# Mutating a Minibinder Against Photoactive Yellow Protein

The target was photoactive yellow protein.

Target sequence: MTSSPAITFDMPGLARAVEGLSPAEVDTLPFGAIRLDADDRVVLYSAAEARLSGYGARPALGRAFFTEMAPCMDNPAFRGRIARASAAGRFDLEFGWIGDFSDRSRELQVRVLPATGGGCWIFIRRD

Starting binder sequence: SRERRYRAFRERLREVFEREGAGDLFDAYDEAMFRFPFRQFEEVSGGDPAAEPEFIRSFVRSQLRHAALKAAR

Every structure and binding outcome described here was predicted by computation, and none was measured.

## Variant 1

The binder mutations P37L, S62V and K70H were predicted to weaken binding greatly. In the starting design, P37 rested against target F101, S62 touched target C72 and hydrogen-bonded to target N75, and K70 formed a salt bridge with target D100. Valine lacks serine's hydroxyl and histidine is mostly uncharged, so both polar interactions were at risk. The variant could not be placed reliably on the target, and the start remained the working design.

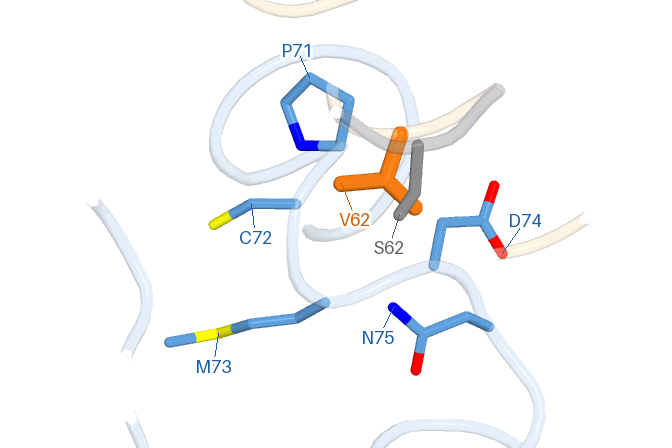
S62V overlaid on the earlier pose, with the old side chain gray, the new one orange and target residues P71 to N75 blue. The close-ups each come from a single predicted structure, whose polar contacts are dashed; the discussion ignores those that don't recur across predictions.

## Variant 2

Combining Q40E, S62W and Q63Y sharply weakened predicted binding. Binder Q40 had hydrogen-bonded to target R81, while Q63 only grazed the target. No dependable complex emerged, but tryptophan may have been too large for the space beside target C72 and N75.

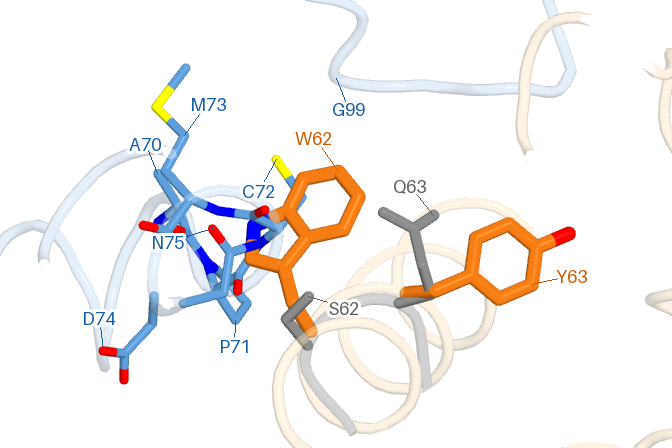
S62W and Q63Y overlaid on the earlier pose, near target C72, N75 and G99.

## Variant 3

With Q63I and R65Y, binding was predicted to be far weaker. Binder R65 had lain against target P71 and paired with target D74. Tyrosine cannot form that salt bridge, and isoleucine put a branched, nonpolar side chain near target C72. The variant's placement was uncertain, leaving the cause unresolved.

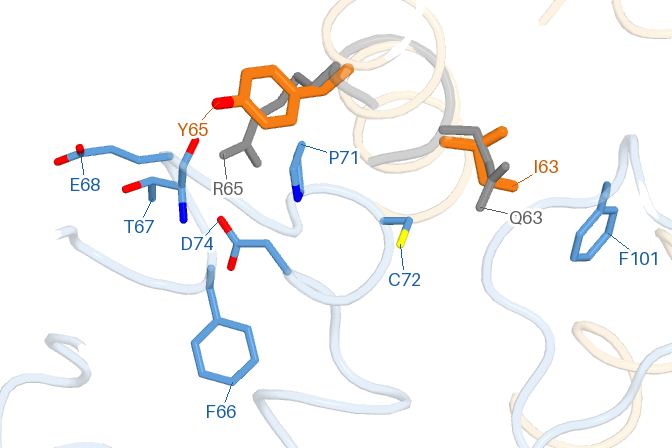
R65Y and Q63I overlaid on the earlier pose, near target P71, C72, D74 and F101.

## Variant 4

V44E and S62F were predicted to weaken binding severely. Binder V44 had only brushed the target near R81, whereas S62 sat directly against it. Phenylalanine, like tryptophan, adds bulk and removes the hydroxyl, a plausible explanation that no trustworthy model was available to confirm.

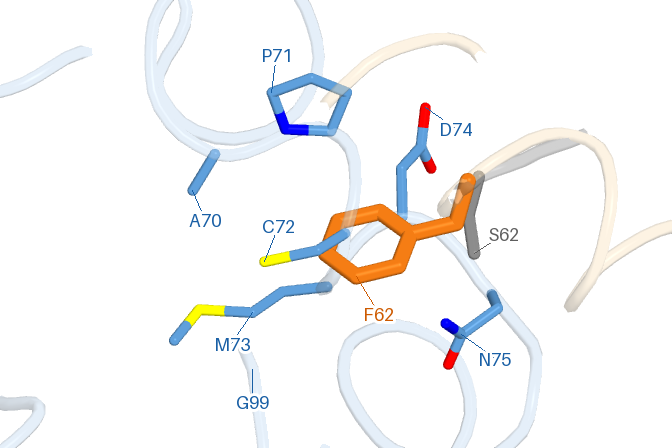
S62F overlaid on the earlier pose, near target C72, D74 and N75.

## Variant 5

R4E and P49E left predicted binding essentially unchanged. Neither binder position had a lasting contact with the target, before or after. Binder D30 and M33 lost their contacts with target R104, suggesting that these contributed little here. The mutations were not kept.

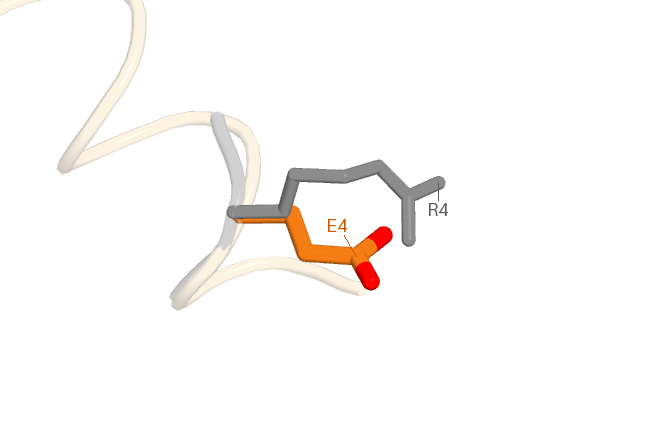
R4E, with no target residue close enough to be drawn.

## Variant 6

Predicted binding weakened greatly with F55R and R65P. Binder F55 had covered target P76 and A77, a nonpolar patch poorly suited to a charged arginine. Proline at position 65 could also have distorted the binder's fourth helix. Either might explain why no convincing complex formed.

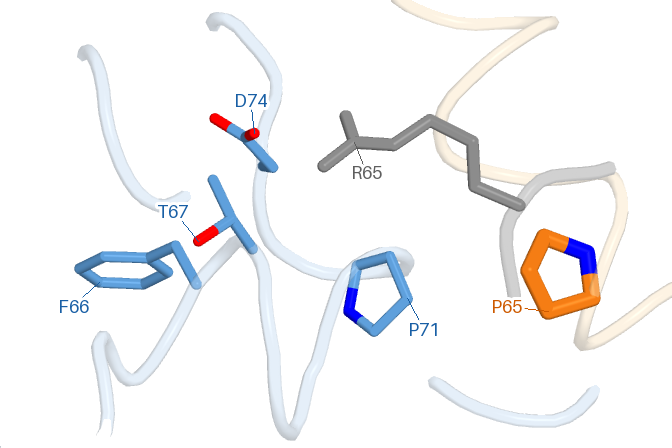
R65P overlaid on the earlier pose, near target P71 and D74.

## Variant 7

The pair Y29F and K70A was predicted to weaken binding greatly. Binder Y29 had leaned on target F101, and phenylalanine preserved its ring, whereas alanine could not replace the salt bridge from K70 to target D100. The model was too uncertain to separate the two effects.

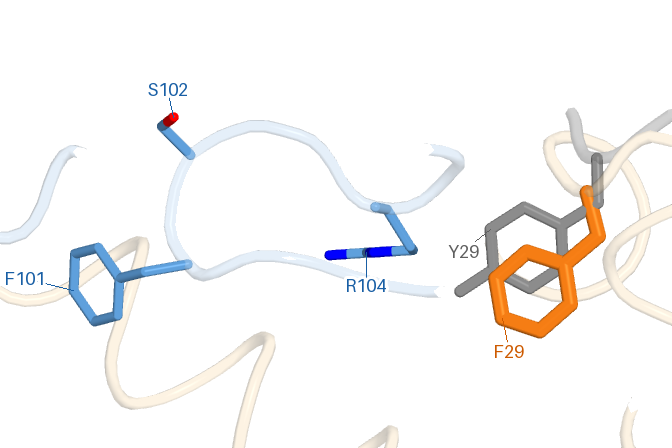
Y29F beside target F101, S102 and R104.

## Variant 8

R65A and R73Q were predicted to strengthen binding. Binder R73 had held a positive charge close to target R58, and glutamine replaced that likely repulsion with a hydrogen bond. Binder A65 still touched target P71 but gave up the salt bridge to target D74, which was evidently dispensable in this combination. Binder V44 also settled against target R81. This variant became the working design.

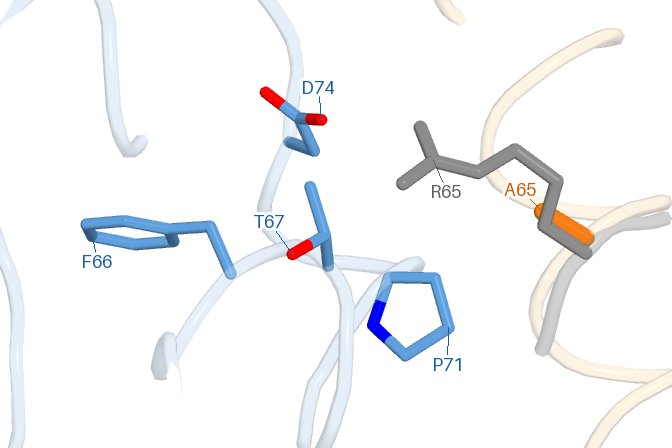
R65A beside target F66, T67, P71 and D74.

## Variant 9

Introducing F36E and S62V made predicted binding far weaker. Binder F36 had lain across target G96, W97, I98 and F101, a largely hydrophobic surface where burying a carboxylate would be costly. Valine again removed the hydroxyl that bonded to target N75. No reliable placement was found, and both mutations were dropped.

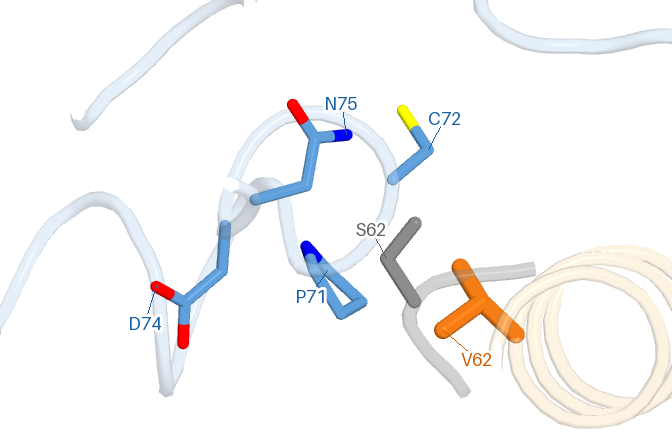
S62V beside target P71, C72, D74 and N75.

## Variant 10

R39L together with R61Y was predicted to weaken binding. Leucine lost the salt bridge from binder R39 to target E107, while position 61 made no persistent contact in either form. Target F101 also exchanged partners, leaving binder Y29, M33 and P37 for H66 and K70. The lost charge pair may have contributed, and the working design stayed as it was.

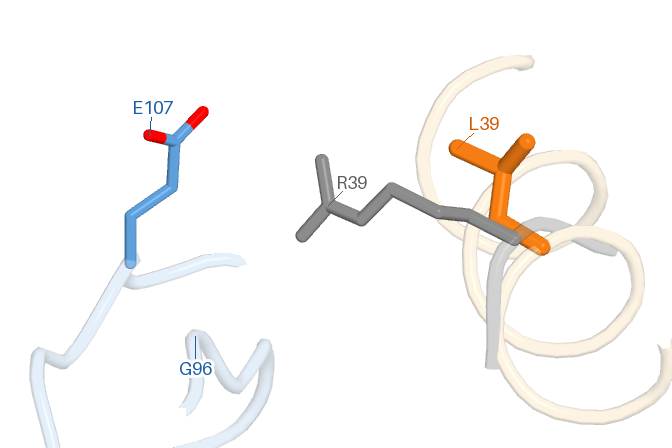
R39L beside target G96 and E107.

## Variant 11

E11A, A28Q and K70I weakened predicted binding by a wide margin. Of the three original binder residues, only K70 had consistently engaged the target, through a salt bridge to D100 and a hydrogen bond to S102. Isoleucine can make neither, making it the likeliest cause, although the new complex could not be modelled dependably.

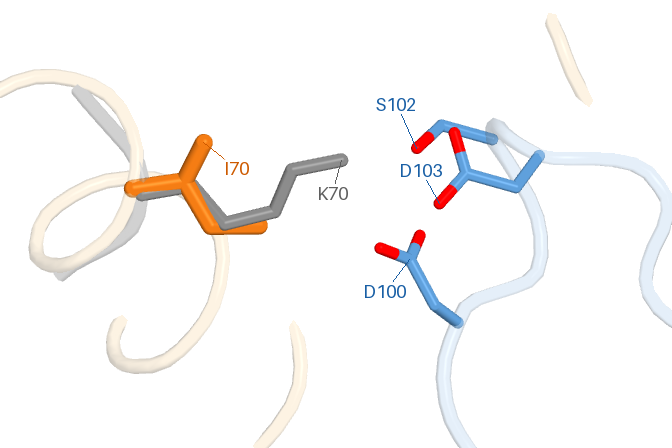
K70I overlaid on the earlier pose, near target D100, S102 and D103.

## Variant 12

Binding was predicted to weaken greatly with R39H and E43P. The salt bridges from binder R39 to target E107 and from binder E43 to target R81 both disappeared, and proline may have disturbed the binder's third helix. New contacts, including a salt bridge from binder R35 to target E107, apparently did not compensate.

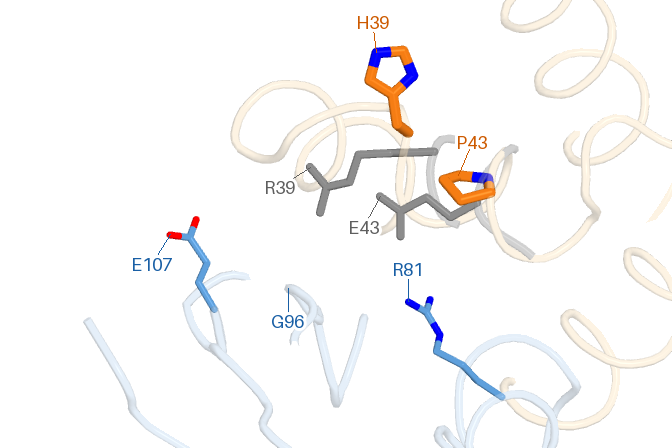
R39H and E43P with target R81, G96 and E107.

## Variant 13

V44A and Q63V were predicted to weaken binding severely. Alanine shortened a side chain that had rested on target R81, and valine, a poor helix former, replaced a glutamine that skimmed target C72, G99 and F101. These modest contacts did not explain so large an effect, and the variant's position remained uncertain.

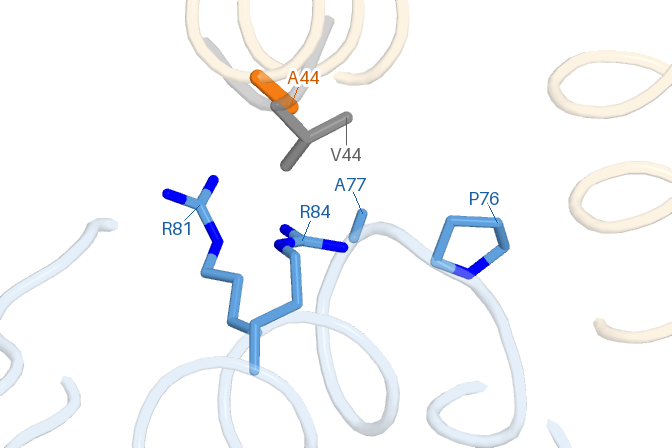
V44A overlaid on the earlier pose, near target P76, A77, R81 and R84.

## Variant 14

The combination of A28Q, M33E and F59Y was predicted to strengthen binding. Binder M33 had touched target I98 and F101, and binder F59 had also met F101. Afterwards, neither Q28 nor E33 held a stable contact, and Y59 only brushed target N75. Binder Y29 and P37 lost target F101, and binder R39 lost its salt bridge. The contacts did not explain the gain, but all three mutations entered the working design.

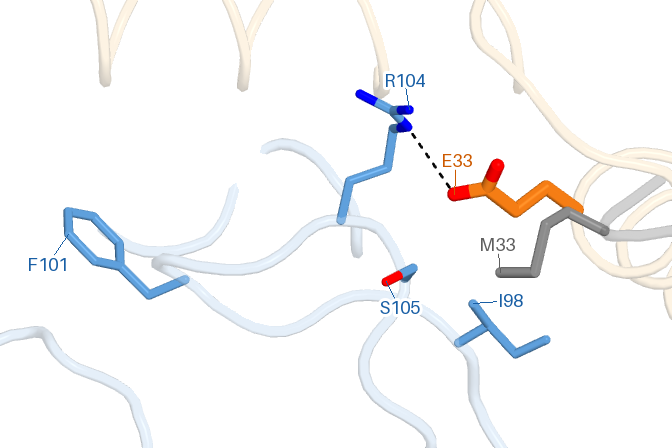
M33E with target I98, F101, R104 and S105.

## Variant 15

Adding A32R and S58E strengthened predicted binding. Where binder A32 had scarcely reached target I98, arginine formed a salt bridge with target E107 and a hydrogen bond to the backbone of target S105. Binder E58 touched target P76, as serine had. Elsewhere, binder R61 gained a salt bridge and a backbone hydrogen bond with target D74, and binder E33 met target S105. The added polar interactions probably helped, and both mutations were carried forward.

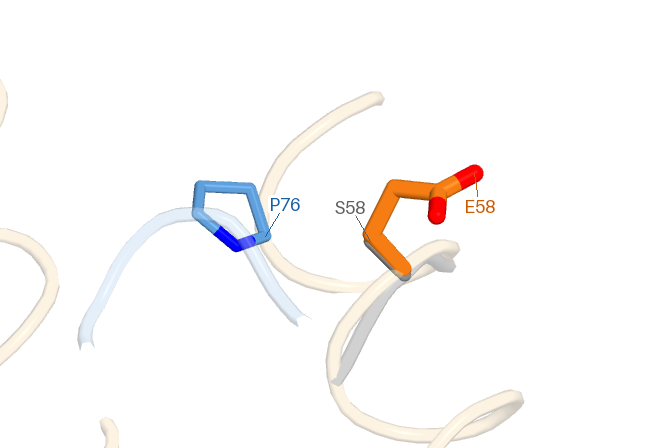
S58E beside target P76.

## Variant 16

With E33T, E58Q and K70I, binding was predicted to weaken. In the working design, E33 lay against target R104 and S105 and paired with the arginine's charge. Threonine kept none of this. Binder Q58 and I70 preserved contact with target P76 and F101, respectively, but binder Q28 lost its hydrogen bond with target R104, and binder R61 its salt bridge to target D74. These polar losses plausibly explained the decline, and the variant was set aside.

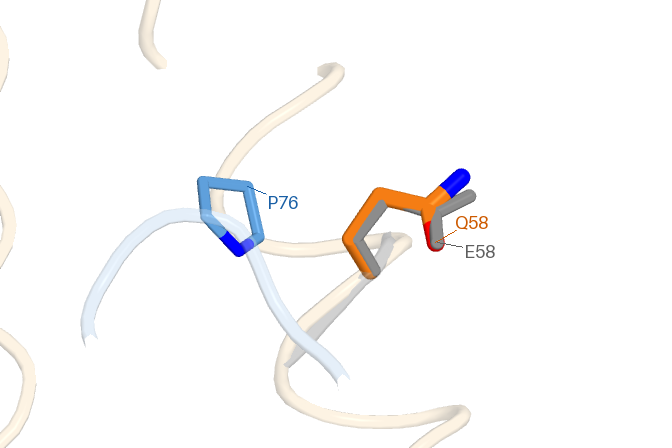
E58Q beside target P76.

## Variant 17

L25I and E58D were predicted to weaken binding greatly. The shorter aspartate no longer reached target P76, and isoleucine lost leucine's faint contact with target R104. Binder Q28, R32 and E33 also lost interactions with target R104, E107 and S105, respectively. These conservative mutations may therefore have shifted the wider interface, and neither was kept.

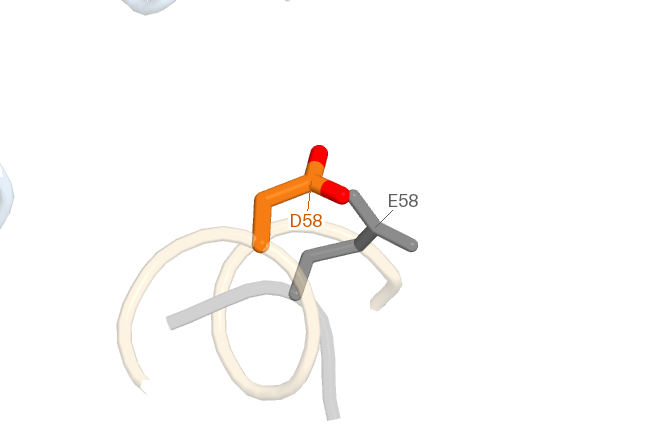
E58D with the old binder overlaid on the new pose and no target residue close enough to be drawn.

## The final design

Variant 15 was the best overall, carrying A28Q, A32R, M33E, S58E, F59Y, R65A and R73Q. It was predicted to bind far more strongly than the start, and its interface was modelled with confidence.

Final binder sequence: SRERRYRAFRERLREVFEREGAGDLFDQYDEREFRFPFRQFEEVSGGDPAAEPEFIREYVRSQLAHAALKAAQ

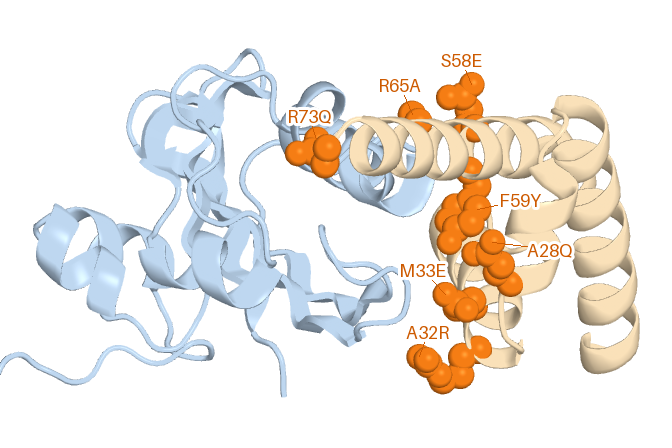
The final complex, with the target pale blue, the binder pale orange and the side chains that differ from the start as orange spheres.

## What this target wants from a binder

The predictions favored nonpolar side chains on the target's hydrophobic patches: binder F36 on target W97 and I98, F55 on target A77, and L69 on target M69 and P71. They also favored a small hydrogen-bonding residue at binder position 62, beside target C72 and N75. Nearby, binder H66 bonded to the backbones of target C72 and F101, and binder K70 lay against F101.

Around these contacts, the favored design matched the target's charges. Binder R32 and R61 faced target E107 and D74, while binder E33 and E43 faced target R104 and R81. Neutral glutamines at binder positions 40 and 73 hydrogen-bonded to target R81 and R58, and binder E58 kept contact with target P76.

The predictions disfavored variants that replaced binder S62, Q63 or K70, put a charge in place of F36 or F55, introduced proline into the contacting helices, or shortened E58 to aspartate. Because every variant combined mutations, these preferences for individual positions remain inferences.